# Substitutions in a nanobody against a Nostocaceae methyltransferase

The target was a class I SAM-dependent methyltransferase from the cyanobacterial family Nostocaceae, or possibly one domain of it. Its modelled binding site centred on a largely hydrophobic beta strand, flanked by loops and helices.

Target sequence: MGLSDKIVCCLEVPEGENYDTIICFDVLEHLPDPVECLLDFEQWLNPEGKMILNWYFFKGFNQEYPMHLDDPQVIEKFFMKLQSQFLEVFHPYHITGRCYRKLLN

Starting nanobody: QVQLQESGGGLVAAGGSLRLSCAASGNIHSMIIAGWYRQAPGKERELVASIFIFGYTDYADSVKGRFTISRDNAKNTVYLAMASLKPEDTAVYYCAANFNPIIRFRRIDESVYNYWGQGTQVTVSS

Computed backbone of the complex, before any changes:
């Protein structure tokens, strides 16, 4: 199947579609509730799958990024959800992006 | 509209070096993955090298140690430095990339790339 689907962080998952890798860069800081992405990614990932993420929850000292999410309450909920559903794993490029696997039973 | 333009191909003697460039233009996000593919006459197109936005690279066994992929995110450009060239490296080289900020896949194959360049010829004479 060569579907070229546009990915949107939402709760919809195509039936029968599971992935071994998700890469999501420069997205999470532009969402009002990035937890919804984590819900989607968990549904999309195979049990042995991984996701590689970055974020930049900071508007900059001179407001270089005025549209970035920086609300501490929203960010705390995101990281709490991330650590409750996923396990960070070694990735030699960890400064650039972080790698996670699903937490299994 | 996003376009990829390869440059730097040409004729070179065996043992020589070339550096290919692939410039992306248009209203684009960064290349979350980019790669170089090649196709010799009568053969299927094959992966040469790929590079992710976070810096991880992969190479075909036939080019490991001789070719280096790199990227300059500020210029939206990906490079392929080719050294110790052999006649077997003669092919049209294609740049490919995906500019979606989120990608998902089961394995890396040609379907992970949503944009392709027109190709640049590399000819290695014996």
């Amino acid at each position: 199947m060569g579907l070229s689907d546009k990915i949107v962080c939402c709760l919809e998952v195509p039936e029968g579609e599971n992935y071994d890798t998700i890469i999501c860069f420069d997205v999470l800081e532009h969402l009002p509730d990035p937890v919804e992405c984590l819900l989607d990614f968990e549904q999309w990932l195979n049990p042995e799958g991984k996701m590689i993420l970055n974020w930049y929850f900071f508007k900059g000292f001179n407001q270089e990024y005025p549209m970035h999410l920086d609300d501490p309450q929203v960010i705390e909920k995101f990281f709490m959800k991330l650590q409750s559903q996923f396990l960070e794993v070694f990735h030699p490029y960890h400064i650039t992006g972080r790698c996670y696997r699903k937490l299994l039973n | 509209q996003v376009q990829l333009q390869e440059s730097g191909g040409g004729l070179v003697a065996a043992g020589g070096s070339l550096r290919l460039s692939c410039a992306a233009s248009g209203n684009i996000h960064s290349m979350i993955i980019a790669g170089w593919y090649r196709q010799a006459p009568g053969k299927e197109r094959e992966l040469v090298a790929s590079i992710f936005i976070f810096g991880y690279t992969d190479y075909a066994d036939s080019v490991k140690g001789r070719f280096t992929i790199s990227r300059d995110n500020a210029k939206n450009t990906v490079y392929l430095a080719m050294a110790s060239l052999k006649p077997e490296d003669t092919a049209v080289y294609y740049c490919a990339a995906n500019f979606n900020p989120i990608i998902r896949f089961r394995r890396i194959d040609e379907s992970v790339y949503n944009y392709w360049g027109q190709g640049t010829q590399v000819t290695v004479s014996s």

Numbering is sequential along each chain and follows no antibody scheme. The nanobody's third binding loop, CDR3, ran along the target strand from Asp20 to Phe25, making backbone hydrogen bonds, while CDR1 and CDR2 added side-chain contacts.

Each trial altered the working design, the best sequence so far, and substitutions were carried forward only where stated. All structures and outcomes came from computation, and none was measured experimentally.

## Trial 1: phenylalanine 105 to leucine

This CDR3 substitution came out behind in the prediction. Phe105 had rested on target Thr21 and Ile23 while its backbone bonded to Asp20 and Thr21. The variant could not be placed reliably, but the smaller leucine may have covered the strand less well than a flat ring.

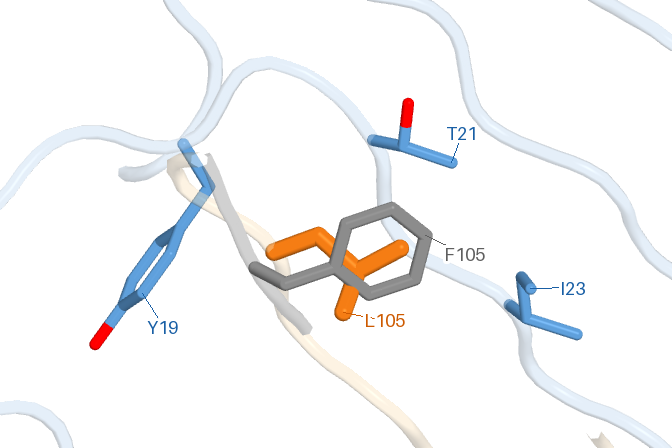
Phenylalanine 105 to leucine, with the old side chain gray, the new one orange, and target Tyr19, Thr21 and Ile23 blue. In every panel, a dashed line is a polar contact in that particular model; the text counts only contacts that most of the models share.

## Trial 2: isoleucine 53 to tryptophan

Tryptophan at this CDR2 position also fell behind. Ile53 had leaned against target Phe25. The bulky double ring may not have fitted there, although no dependable pose emerged to show it.

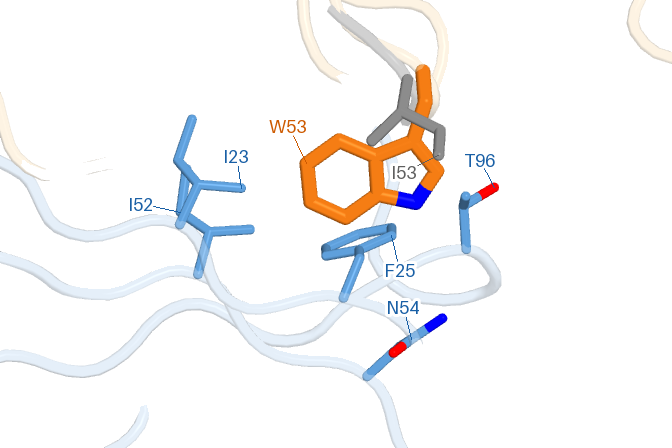
Isoleucine 53 to tryptophan, laid onto the earlier design's pose, near target Ile23, Phe25 and Ile52.

## Trial 3: tyrosine 56 to valine and isoleucine 102 to phenylalanine

The prediction put this pair behind the working design. In CDR2, Tyr56 had touched target Tyr93, while Ile102 in CDR3 had nestled among the target's hydrophobic Ile7, Cys24, Val27 and Phe41. A ring might have crowded that cluster, but the pose was uncertain and neither substitution was tested alone.

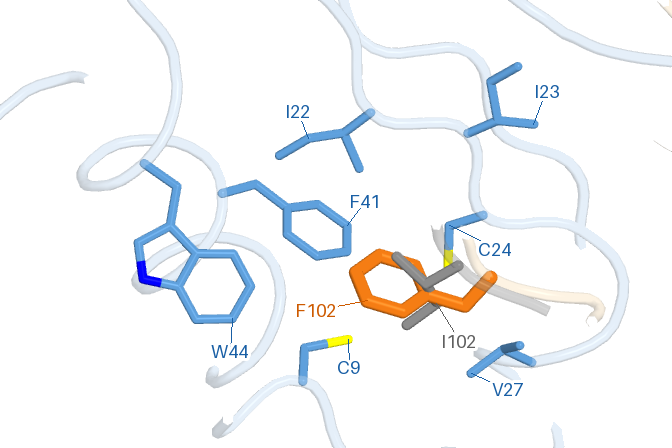
Isoleucine 102 to phenylalanine among target Cys24, Val27 and Phe41.

## Trial 4: tyrosine 56 to serine

Serine came out about level with the working design. It still touched target Tyr93, which suggested that this contact did not need an aromatic ring on the nanobody.

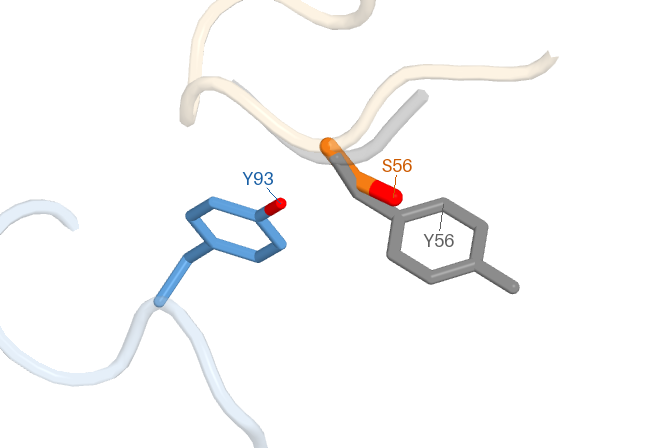
Tyrosine 56 to serine beside target Tyr93.

## Trial 5: isoleucine 32 to glutamine

This CDR1 substitution left the prediction essentially unchanged. Glutamine traded packing against target Ile23 for a hydrogen bond to the Phe25 backbone. Meanwhile, nanobody Pro101 lost its own bond to Phe25, and both it and Ile102 lost contact with target Val27. Gains and losses may have cancelled.

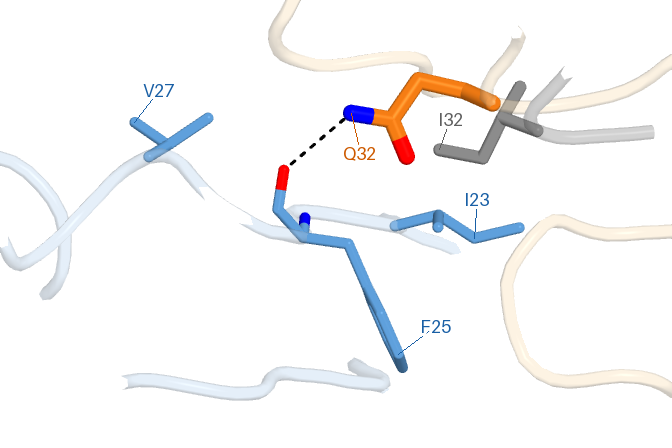
Isoleucine 32 to glutamine near target Ile23, Phe25 and Val27.

## Trial 6: isoleucine 32 to methionine

Methionine came out ahead in the prediction and entered the working design. It kept isoleucine's contact with target Ile23 and also reached Phe25. Its longer, flexible, nonpolar chain probably suited these two hydrophobic residues, which lay on the same face of the strand.

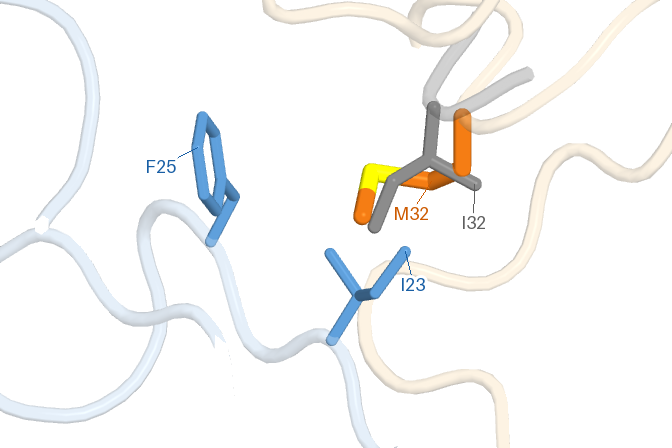
Isoleucine 32 to methionine beside target Ile23 and Phe25.

## Trial 7: proline 101 to methionine and arginine 106 to serine

Together, these CDR3 substitutions landed far behind. In the working design, Pro101 had touched target Met1 and Val27 and made a backbone bond with Phe25, while Arg106 had bonded to the backbone of target Asn18. Both ends of the paired segment changed at once, and the unreliable pose could not show which mattered.

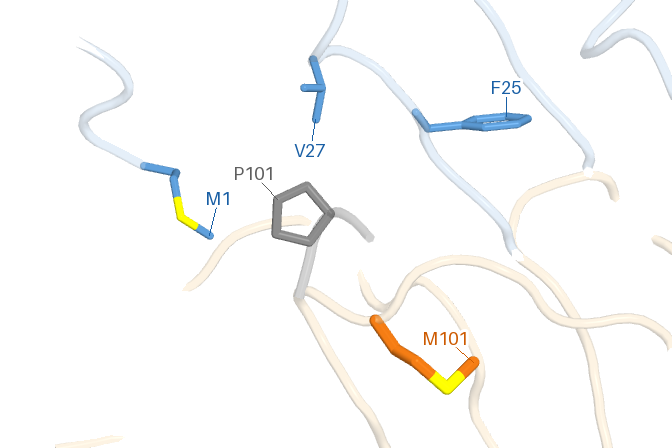
Proline 101 to methionine, laid onto the earlier design's pose, near target Met1, Phe25 and Val27.

## Trial 8: isoleucine 103 to methionine

The prediction was about even for this CDR3 variant. Both residues lay against target Ile23 and hydrogen-bonded to it backbone to backbone. Such bonds use no side-chain atoms, which may explain why a similar nonpolar residue served equally well.

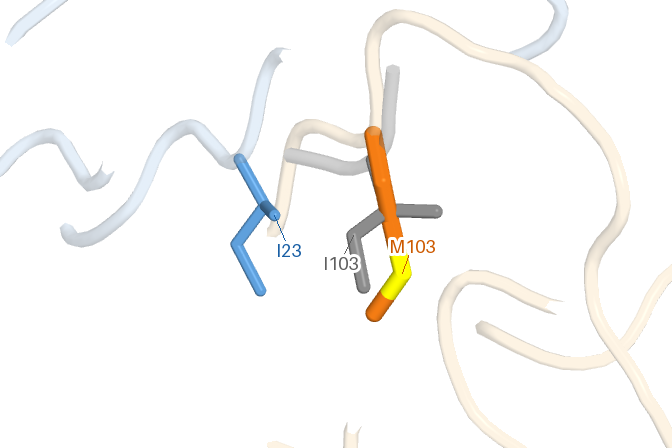
Isoleucine 103 to methionine beside target Ile23.

## Trial 9: glycine 55 to asparagine

Asparagine in CDR2 came out behind. The hydrogen bond from this position's backbone to target Tyr93 survived, but neighbouring Phe54 lost contact with target Thr96. The added side chain may have shifted the loop, though the contacts gave no firm explanation.

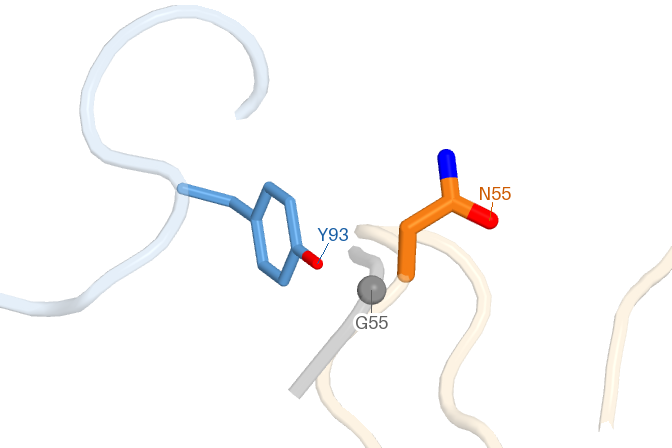
Glycine 55 to asparagine beside target Tyr93.

## Trial 10: phenylalanine 105 to serine

With serine here, the design dropped far behind. No trustworthy pose was found, but a small polar group could hardly replace the ring over target Thr21 and Ile23. Alongside leucine's milder setback, this suggested a need for broad hydrophobic coverage.

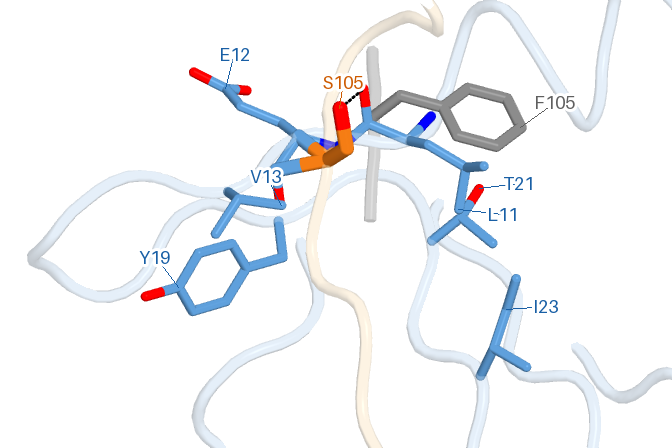
Phenylalanine 105 to serine near target Tyr19, Thr21 and Ile23.

## Trial 11: arginine 104 to lysine

Lysine at this CDR3 position finished roughly level. Like arginine, it lay against target Tyr19, Ile22 and Trp44. The swap left a positive charge among aromatic and aliphatic neighbours, with no salt bridge in either case.

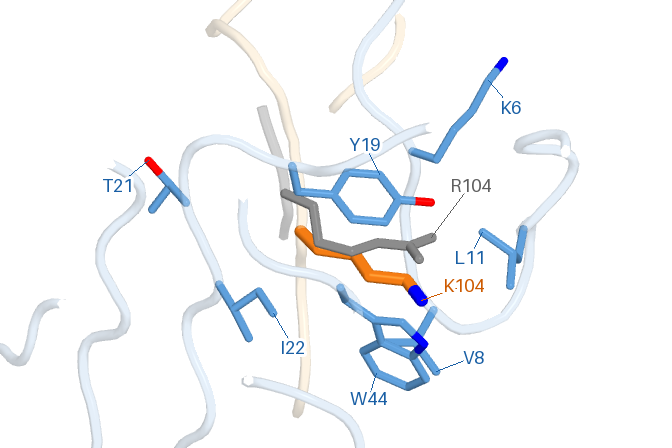
Arginine 104 to lysine among target Tyr19, Ile22 and Trp44.

## Trial 12: arginine 104 to methionine

This substitution came out far ahead in the prediction and was carried forward with Met32. Methionine met the same target residues, Tyr19, Ile22 and Trp44, and elsewhere nanobody Ile28 gained a contact with target Met1. Since lysine had made little difference, the likely benefit was the removal of charge. Pulling a charged group out of water is costly, and methionine could fill this hydrophobic patch without that cost.

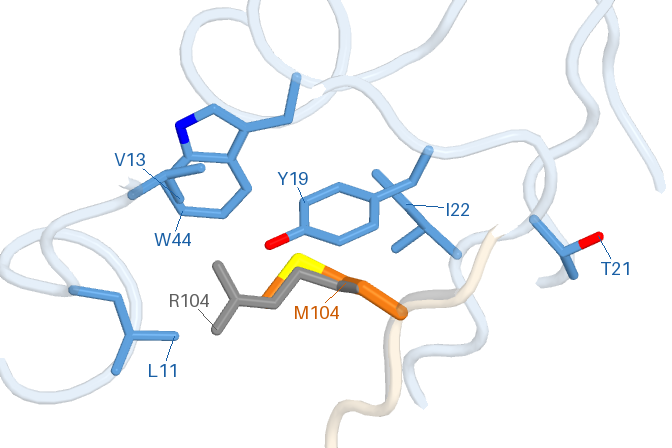
Arginine 104 to methionine among target Val13, Tyr19, Ile22 and Trp44.

## Trial 13: isoleucine 53 to serine

The serine variant trailed the new working design. It only grazed target Phe25, where isoleucine had packed, and nanobody Ile28 lost target Met1. New contacts from Ile102 and Met104 to target Leu11 did not compensate. With tryptophan also behind, position 53 appeared to prefer a medium-sized hydrophobic residue.

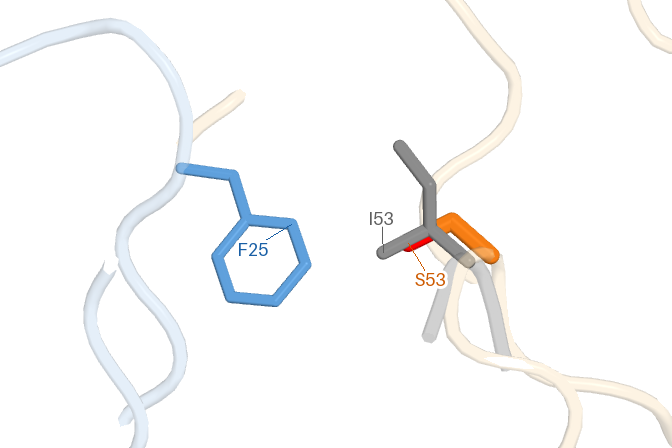
Isoleucine 53 to serine beside target Phe25.

## Trial 14: tyrosine 56 to proline

Proline came out neither ahead nor behind. It kept the contact with target Tyr93, while nanobody Phe54 lost target Tyr93 and Thr96, and Ile28 lost target Met1. Those lost contacts therefore seemed to contribute little.

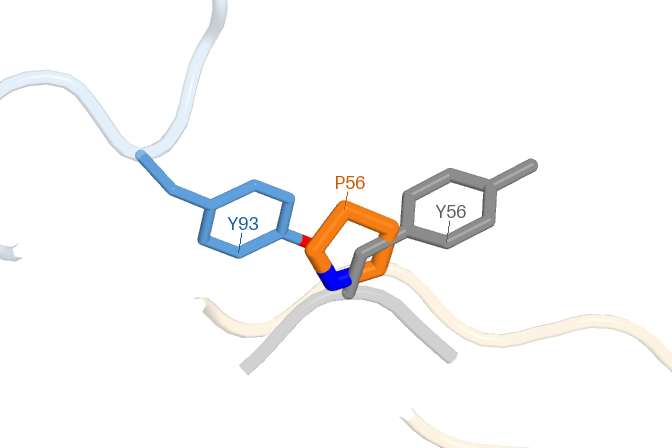
Tyrosine 56 to proline beside target Tyr93.

## Trial 15: histidine 29 to tyrosine and proline 101 to methionine

This combination fell behind in the prediction. In CDR1, His29 had rested on target Met1, whereas tyrosine only brushed Lys6, and neighbouring Ile28 also lost Met1. Met101 kept the backbone bond to target Phe25 but touched Asp26 instead of Val27. That charged partner may have suited it poorly, although the two substitutions' effects could not be separated.

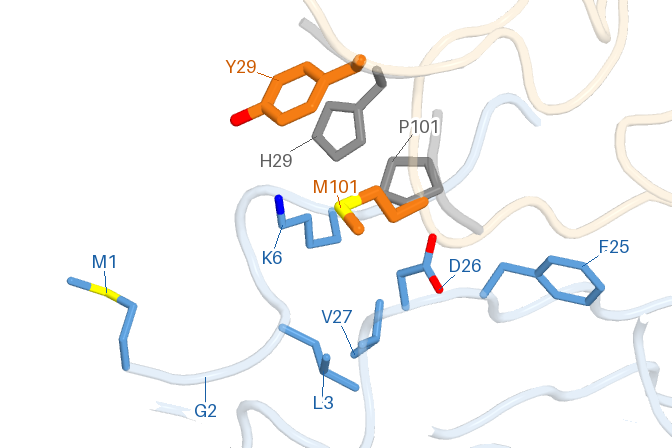
Proline 101 to methionine and histidine 29 to tyrosine near target Met1, Lys6, Phe25, Asp26 and Val27.

## Trial 16: isoleucine 103 to methionine and arginine 106 to asparagine

The pair came out ahead, and both joined the working design. Arg106 had bonded only to the backbone of target Asn18. Asparagine, whose short amide can both donate and accept hydrogen bonds, kept that link, added one to the Asp20 backbone, and settled against Tyr19 and Asp20. Met103 retained its backbone bond with target Ile23 but lost the packing. Because Met103 alone had been level in an earlier design, asparagine was the likelier source of the gain.

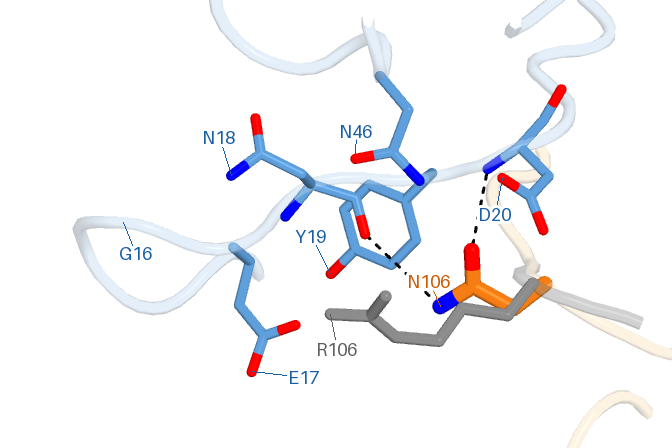
Arginine 106 to asparagine near target Asn18, Tyr19 and Asp20.

## Trial 17: phenylalanine 54 to isoleucine

The prediction placed this CDR2 variant far behind. Phe54 had spanned target Ile23, Phe25 and Ile52, but isoleucine reached only the latter two. Contacts gained by nanobody Phe52 with target Ile52, and by Tyr56 with target His91, did not make up the difference. The ring's breadth apparently mattered beyond hydrophobicity alone.

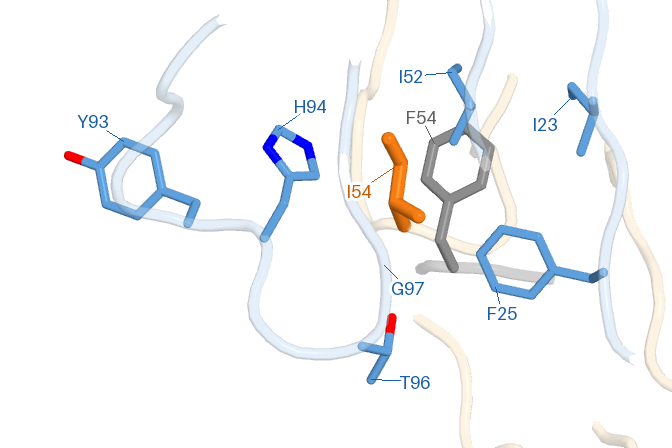
Phenylalanine 54 to isoleucine near target Ile23, Phe25 and Ile52.

## Trial 18: glycine 55 to leucine and tyrosine 56 to histidine

These substitutions came out about level and were not kept. Gly55 had skimmed target Tyr93, and leucine made similarly faint contact with Thr96. Histidine took tyrosine's place against Tyr93. Position 55 could thus accept a side chain, at least in this pairing.

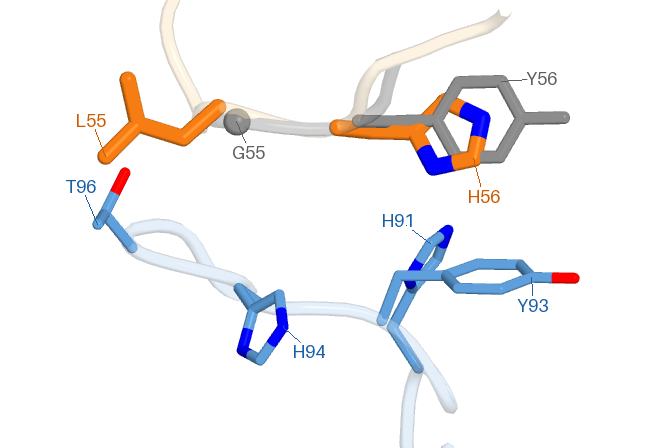
Tyrosine 56 to histidine and glycine 55 to leucine near target His91, Tyr93 and Thr96.

## The resulting design

The best design came from trial 16 and carried four substitutions: isoleucine 32, isoleucine 103 and arginine 104 each to methionine, and arginine 106 to asparagine. It came out far ahead of the starting nanobody, with a confidently predicted interface.

Final nanobody: QVQLQESGGGLVAAGGSLRLSCAASGNIHSMMIAGWYRQAPGKERELVASIFIFGYTDYADSVKGRFTISRDNAKNTVYLAMASLKPEDTAVYYCAANFNPIMMFNRIDESVYNYWGQGTQVTVSS

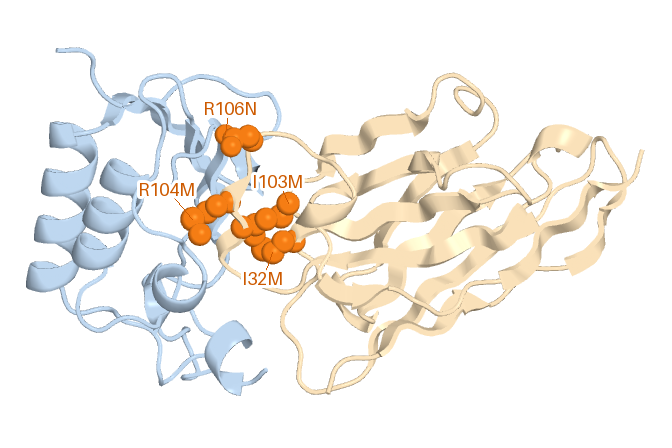
The whole final complex, with the target pale blue, the nanobody pale orange and the substituted side chains as orange spheres.

## What the target wants from a binder

The predictions favored a CDR3 paired backbone to backbone with the target strand and surrounded by hydrophobic side chains. On the nanobody, aromatic rings were preferred at 54 and 105, both over target Ile23, and a medium-sized nonpolar residue at 53, against Phe25. Flexible, uncharged methionine suited position 32 and especially 104, which faced target Val13, Tyr19, Ile22 and Trp44. A short amide at 106 appeared to suit the target backbone at Asn18 and Asp20.

Nanobody position 56 tolerated varied residues, and 103 accepted isoleucine or methionine. Pro101 and Ile102 seemed worth keeping, although each was changed only alongside another residue. The predictions argued against a positive charge at 104, smaller residues in place of the rings at 54 and 105, a very bulky or small polar residue at 53, and asparagine at 55.